Side-chain replacements in a nanobody against the glycerol operon regulatory protein

The target was the glycerol operon regulatory protein: MTEQQGSGEAAAPGATTGAAMPSATTPGTTAPSPVTPKTARRRAAGVQSVDRALEILEVIHAHGGQLSLSELATQTGLPAPTAHRLLRTMIAKGYIRQLANRSYCLGEKLILLGEAAAARA

The starting nanobody, numbered sequentially along its chain, was: QVQLVESGGALVQPGGSLRLSCAASGFLSSLDVMQWYRQAPGKEREWVAGINLKRGTNSYEDSVEGRFTISRDDARNTVYLQMNSLKPEDTAVYYCAANIYLSAGRAAEYWGQGTQVTVSS

This is the structural model for those sequences.
């Protein structure tokens, strides 16, 4: 990891590592792009489990396509048992797959849905 | 832009304790998550612990749970990793990372430079 720290860092390169941008950091490497300001996550009324499941998908996407249960619980702020129960349901429906290293990644159903959405664009 | 600076890495004996610090250049309330990763020589970087700064929840990798504690000090804009009962297997460079979530499932990600922890008699 010749990045700033010799460690894994998705930063800069896909490996992370002993450096995390070992050195001087390039803090602005990922500039926060302007998105709509005032964006706090808004809850839909009465549909918390849907919000949580969608957040799990978005979090996995935002972090390189796979995360462990504990990483997901941290990123989403869910208790680990709650995240696990949601993940089991999403696996059963094809939206998530568990890898051999026990991490979770996006499942094949999303490819089909993404193709359908892209065809209408 | 967020800069993260780790400190506190040292050489300690097995069974000892050490506290790592990750100081952020801005308010912790502006961040969504802060996490610790580590990378031992010849190994891939692995996730160690994380705190969701908005929800106040913590998670730990299985091999450190019960020995390591992540915490925050908002007045100093710093997150800590208290490491107790250290073992030679904990020897690694430790990295701090932070995320800010944007809309549409995107996240900005920032990394520190790393701090070396060595557990050896």
């Amino acid at each position: 990891m010749t990045e700033q720290q010799g460690s894994g860092e998705a930063a800069a390169p896909g490996a992370t590592t002993g450096a995390a941008m070992p050195s001087a950091t390039t803090p602005g490497t990922t500039a926060p792009s302007p998105v709509t300001p005032k964006t706090a996550r808004r809850r839909a009324a009465g549909v918390q489990s849907v919000d949580r499941a969608l957040e799990i998908l978005e979090v996995i996407h935002a972090h390189g396509g796979q995360l462990s249960l504990s990483e997901l619980a941290t990123q989403t702020g869910l208790p680990a048992p709650t995240a696990h129960r949601l993940l089991r349901t999403m696996i059963a429906k094809g939206y998530i797959r568990q890898l051999a290293n026990r991490s979770y990644c996006l499942g094949e159903k999303l490819i089909l849905l993404g193709e359908a959405a892209a065809a209408r664009a | 832009q967020v800069q993260l600076v780790e400190s506190g890495g040292a050489l300690v004996q097995p069974g000892g304790s050490l506290r790592l610090s990750c100081a952020a250049s801005g308010f912790l309330s502006s961040l969504d998550v802060m996490q610790w990763y580590r990378q031992a020589p010849g190994k891939e970087r692995e996730w160690v612990a994380g705190i969701n700064l908005k929800r106040g929840t913590n998670s730990y990798e299985d091999s450190v749970e019960g020995r390591f504690t992540i915490s925050r000090d908002d007045a100093r804009n710093t997150v800590y990793l208290q490491m107790n009962s250290l073992k030679p297997e904990d020897t690694a460079v430790y990295y701090c990372a932070a995320n800010i979530y944007l809309s549409a499932g995107r996240a900005a990600e920032y990394w520190g430079q790393g701090t070396q922890v060595t557990v050896s008699s």

All structures and changes in binding described here were predicted by computer, with nothing measured at the bench.

We began with Q35R/N99T/G105V. The nanobody's Gln35 in CDR1 and Asn99 in CDR3 both hydrogen-bonded to target Gln75, while Gly105 in CDR3 grazed target Glu58, His61 and Ala62. Predicted binding was weaker than for the starting design. No reliable pose emerged, but disturbing both bonds to Gln75 was a plausible cause.

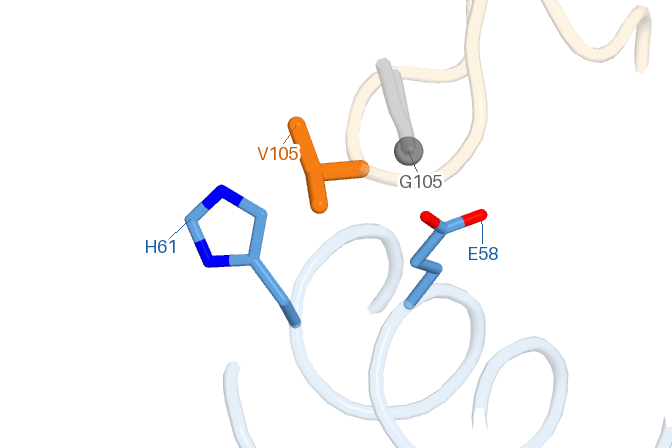
G105V beside target Glu58 and His61, with the old side chain gray, the new one orange and target residues blue. The close-ups each come from a single predicted structure, whose polar contacts are dashed; some don't hold up in repeat predictions, and the text doesn't count them.

Next came V33Q/Q35D, at two CDR1 positions that met target Gln75, one by packing and one by hydrogen bonding. This pair was expected to hurt. The complex could not be modelled with confidence; perhaps glutamine packed poorly and aspartate was too short to keep the bond.

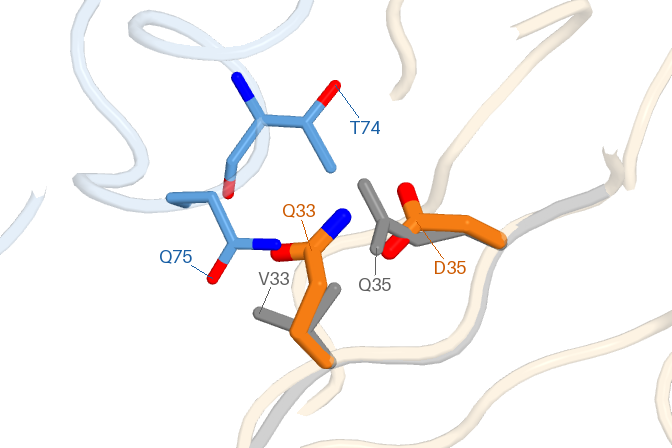
V33Q/Q35D with target Thr74 and Gln75.

A104L/A107K changed two CDR3 alanines, the first without a steady contact and the second just brushing target Ala62. Predicted binding was stronger, and this variant became the running best. In a different pose, Lys107 lay against target Ala62 and His63, while Leu104 grazed target His61. Lysine's long hydrocarbon stem may have supplied packing beyond alanine's reach, though neither replacement was tested alone.

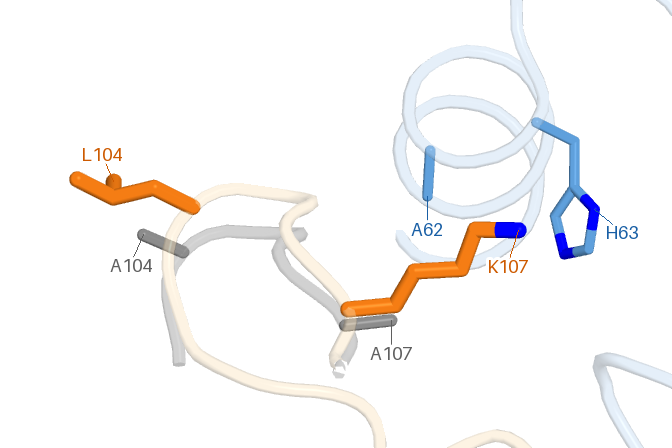
A104L/A107K with target Ala62 and His63.

On that background, L104A/G105V altered two residues in light contact with target His61, the glycine also skimming Glu58 and Ala62. Expected affinity was about the same, so the running best stayed. The pose shifted, with both new side chains against target Glu58 and Val105 also against His61. Adding bulk at one position may have balanced removing it next door.

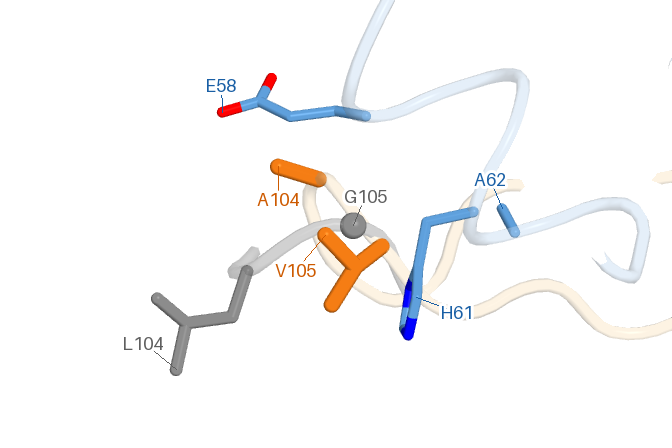
L104A/G105V with target Glu58, His61 and Ala62.

V33H/G105S replaced the valine resting on target Gln75 and that same lightly engaged glycine. It was expected to reduce affinity sharply. There was no dependable pose to inspect, but a polar ring may have fitted badly where a compact valine had sat.

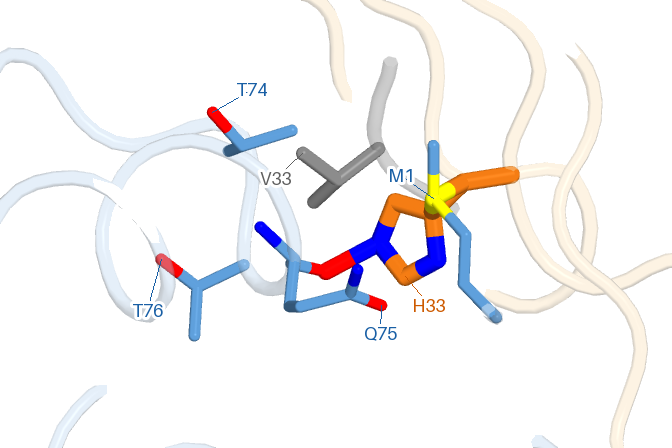
V33H with target Met1, Thr74, Gln75 and Thr76.

In L102V/L104R/G105R, all within CDR3, the original Leu102 had no steady partner, and the other two only skimmed the target helix around His61. Predicted binding weakened. The nanobody shifted, with Arg105 against target Glu58 and Arg104 brushing it. Its Ser59 gained a hydrogen bond to target Thr74, but its Tyr101 lost packing with target Val59. Neither arginine formed a salt bridge that might have compensated.

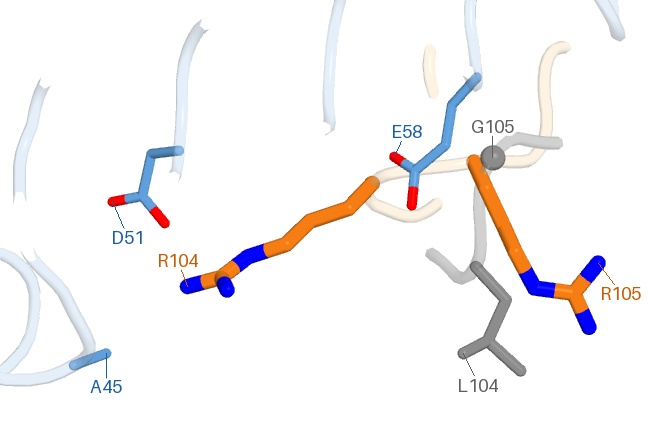
L104R/G105R with target Ala45, Asp51 and Glu58.

Q35R/T57V changed a hydrogen-bond partner of target Gln75 and a CDR2 threonine that grazed target Ala73 and Gly77. The combination was expected to hurt badly. No convincing complex was found, possibly because arginine was too long to take over glutamine's bond.

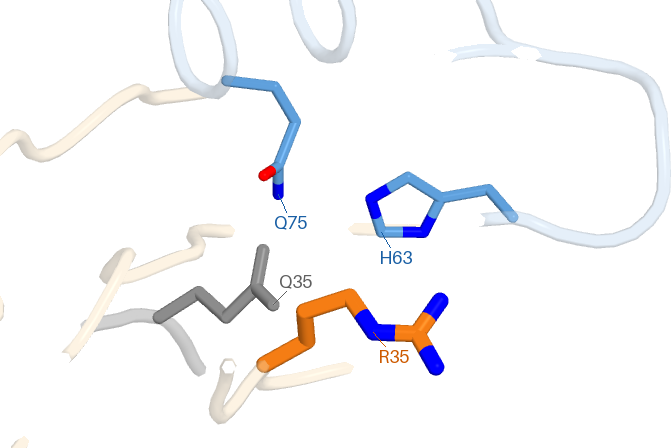
Q35R with target His63 and Gln75.

Then came I51L/S59L/K107L. In CDR2, Ile51 brushed target Thr74 and Ser59 rested on target Ser70, while Lys107 in CDR3 covered target Ala62 and His63. Predicted binding was weaker. The leucines kept those contacts in a shifted pose, and Leu59 added target Ala80. New hydrogen bonds reached target Glu71 and Gly77, but the one from the nanobody's Tyr60 backbone to Ser70 disappeared. Bulk at position 59 may have disturbed that close fit.

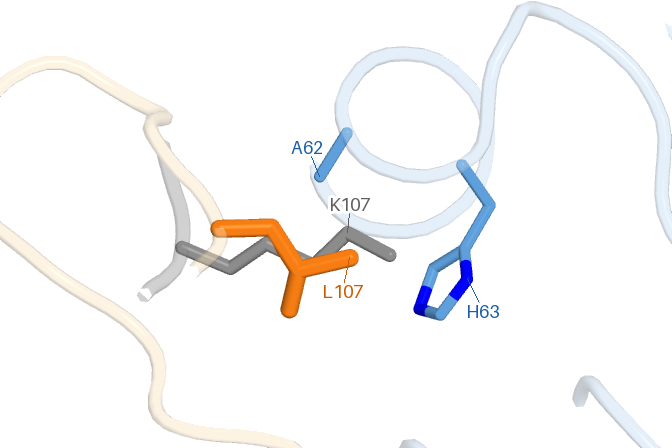
K107L with target Ala62 and His63.

G105V was also tried alone, at the glycine skimming target Glu58, His61 and Ala62. It was expected to reduce affinity. The pose moved, with Val105 against Glu58 and His61, and the nanobody's Leu104 now also against Glu58. Since valine had been tolerated beside Ala104, two bulky neighbours may have crowded the loop.

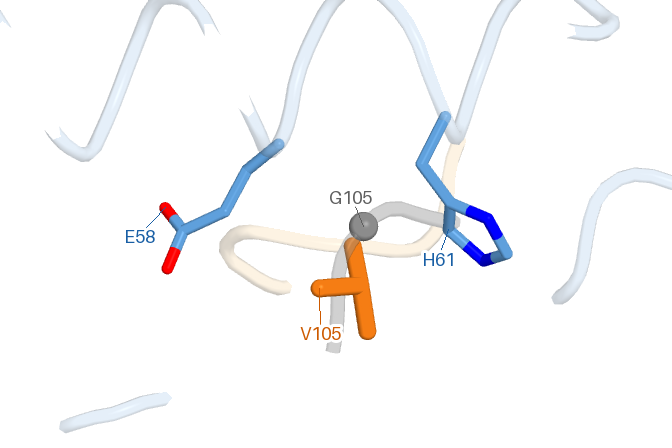
G105V with target Glu58 and His61.

S30N/K107A replaced a CDR1 serine with no steady contact and the lysine lying on target Ala62 and His63. Predicted binding was far weaker, and the placement became uncertain. Lost lysine packing probably contributed, although the starting design had held a pose with alanine there.

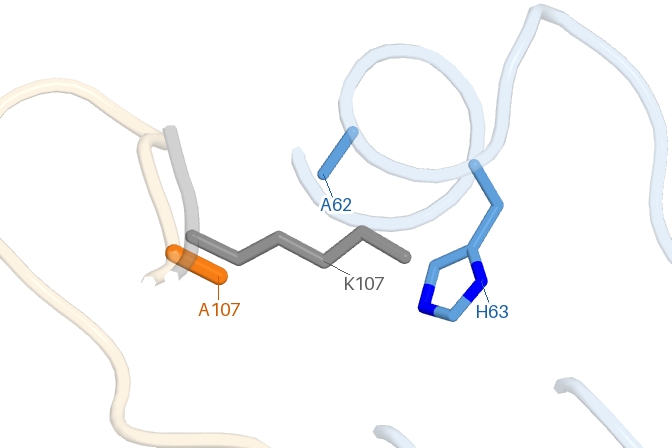
K107A with target Ala62 and His63.

S29L/V33N involved CDR1, where Ser29 had no lasting contact and Val33 leaned on target Gln75. A large reduction in affinity was expected. No trustworthy pose resulted, again suggesting that position 33 disfavored polar side chains, though each had come with another replacement.

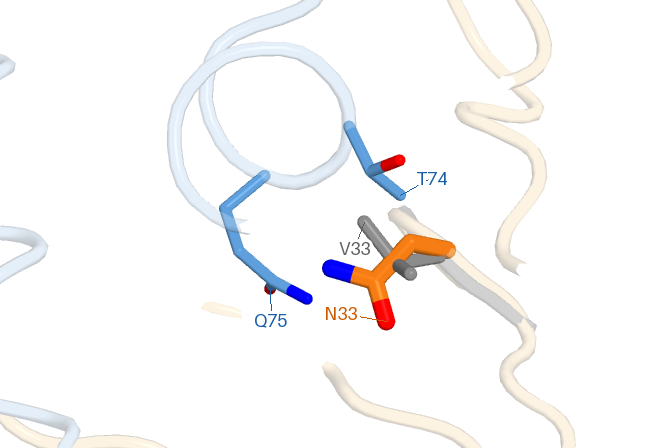
V33N with target Thr74 and Gln75.

I51W/Y101W/G105R enlarged the lightly engaged Ile51 and Gly105, along with CDR3's Tyr101, which packed against target Val59 and Gln75 and hydrogen-bonded to His63 and Gln75. Predicted binding was much weaker. Without a reliable structure, crowding from three larger side chains was only a guess.

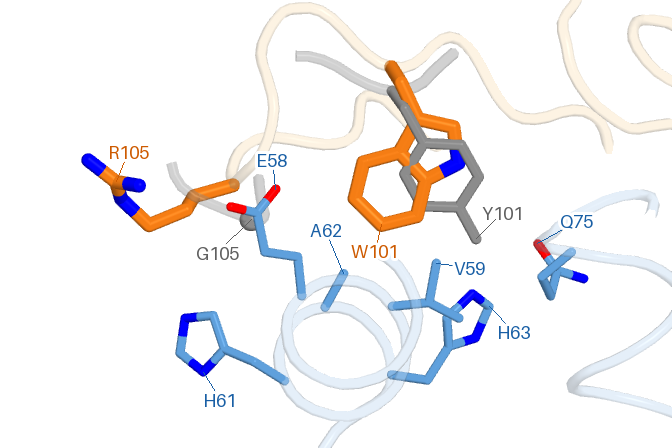
Y101W/G105R with target Glu58, Val59, His61, Ala62, His63 and Gln75.

S30R/T57V/Y101W changed the same tyrosine, the unengaged Ser30, and the threonine grazing target Ala73 and Gly77. This set was expected to help, and it became the running best. In a shifted pose, Val57 nestled against target Ala73, Gly77 and Leu78, and Trp101 covered target Val59, Ala62, His63 and Gln75 without hydrogen bonds. The nanobody's Ser59 gained bonds to target Ser70 and Thr74, its Lys107 left Ala62, and its Arg30 found no steady partner. Exchanging threonine's hydroxyl for a methyl plausibly suited that nonpolar patch, though its share was not isolated.

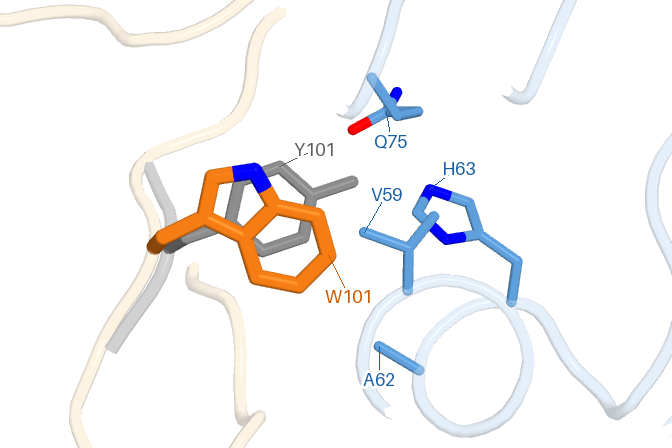
Y101W with target Val59, Ala62, His63 and Gln75.

W101Y then put tyrosine in place of the tryptophan spanning target Val59, Ala62, His63 and Gln75. It was expected to enhance affinity and became the running best, retaining Arg30 and Val57. In a different pose, Tyr101 packed against Val59, His63 and Gln75 and again hydrogen-bonded to the latter two. A ring bearing a hydroxyl apparently suited this partly polar site better than a larger ring did.

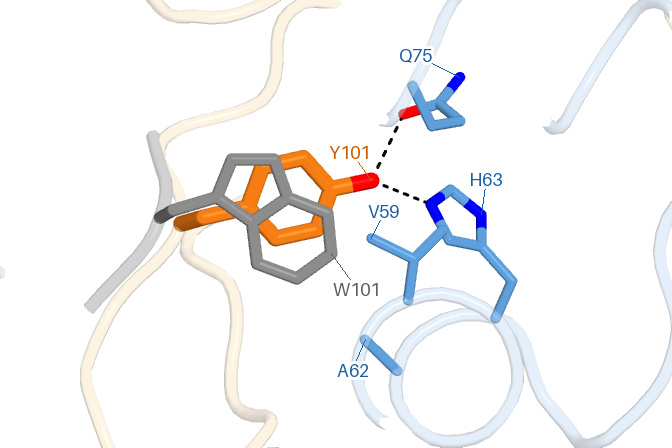
W101Y with target Val59, Ala62, His63 and Gln75.

N52F/Y110H followed. Asn52 in CDR2 hydrogen-bonded to the backbone of target Thr74 and Gln75 and touched Gly77, whereas Tyr110 in CDR3 had no steady contact. Predicted binding was far weaker. No credible pose remained, most likely because phenylalanine's side chain could not make those bonds.

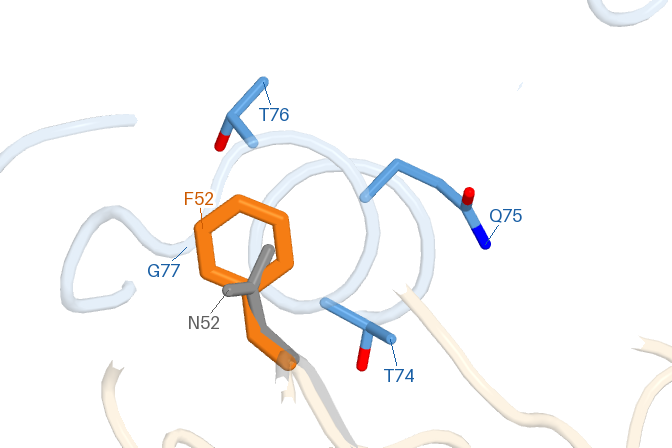
N52F with target Thr74, Gln75, Thr76 and Gly77.

S59R replaced only the serine that hydrogen-bonded to target Thr74 and the backbone of target Ser70. It was expected to hurt greatly. Arg59 bonded to Ser70 and packed against target Ala73 and Thr74, but in a different pose and without the Thr74 bond. As with leucine earlier, a large side chain seemed ill suited to so close an approach.

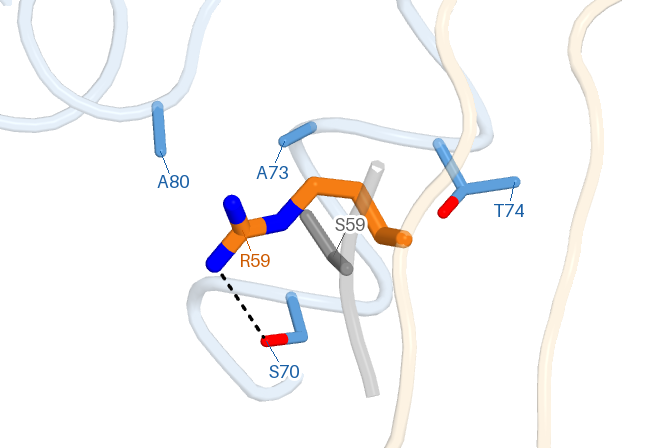
S59R with target Ser70, Ala73, Thr74 and Ala80.

Q35R/A108P/E109D changed the glutamine bonded to target Gln75 and two CDR3 residues without steady contacts. Predicted binding weakened drastically, leaving no dependable pose. Every variant carrying Arg35 had fared poorly, although here proline might also have distorted the loop.

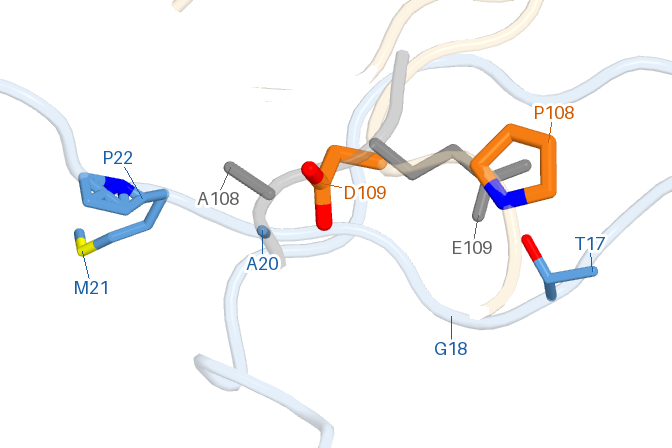
A108P/E109D with target Thr17, Gly18, Ala20, Met21 and Pro22.

K107A/E109D shortened the lysine on target Ala62 and His63 and the unengaged glutamate nearby in CDR3. This was expected to reduce affinity severely. The nanobody could not be placed reliably, which again suggested a role for lysine's packing without ruling out an effect of Asp109.

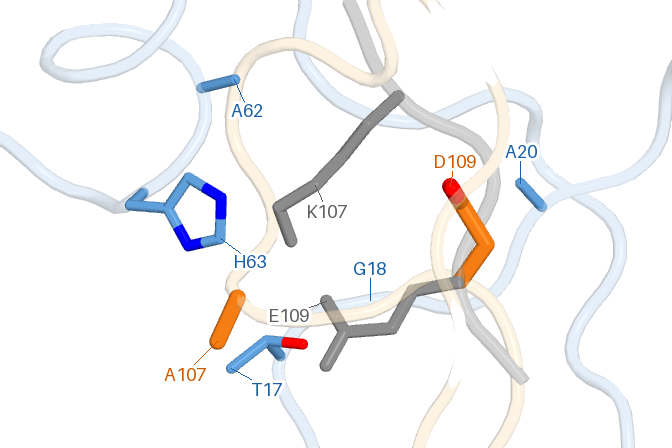
K107A/E109D with target Thr17, Gly18, Ala20, Ala62 and His63.

The best design overall came from the W101Y step and differed from the start by S30R/T57V/A104L/A107K: QVQLVESGGALVQPGGSLRLSCAASGFLSRLDVMQWYRQAPGKEREWVAGINLKRGVNSYEDSVEGRFTISRDDARNTVYLQMNSLKPEDTAVYYCAANIYLSLGRKAEYWGQGTQVTVSS

Its predicted binding was far stronger than the starting design's, and its interface was modelled with moderate confidence.

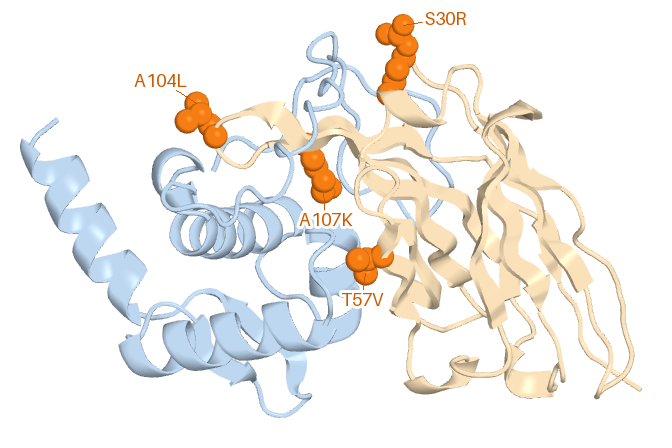
The final complex, with the target pale blue, the nanobody pale orange and side chains differing from the start as orange spheres.

So what did this target want from a binder? The predictions favored surrounding target Gln75 with a small nonpolar Val33, the amides of Gln35 and Asn99, and Tyr101, which also bonded to target His63. In CDR2, they favored short hydrogen-bonding side chains at 52 and 59 and, more tentatively, valine at 57 against target Ala73, Gly77 and Leu78. In CDR3, they favored a long lysine at 107 across target Ala62 and His63. The nanobody's Arg55, salt-bridged to target Glu55, and Trp47, against target Ser70 and Glu71, also belonged to the interface but were never varied.

The predictions argued most directly against arginine at 59, tryptophan at 101, and valine at 105 beside Leu104. From combined replacements, they also disfavored polar residues at 33, charges at 35, an aromatic ring at 52 and alanine at 107. Extra contact alone was a poor guide, and the favored designs added packing while preserving the hydrogen bonds around target Gln75.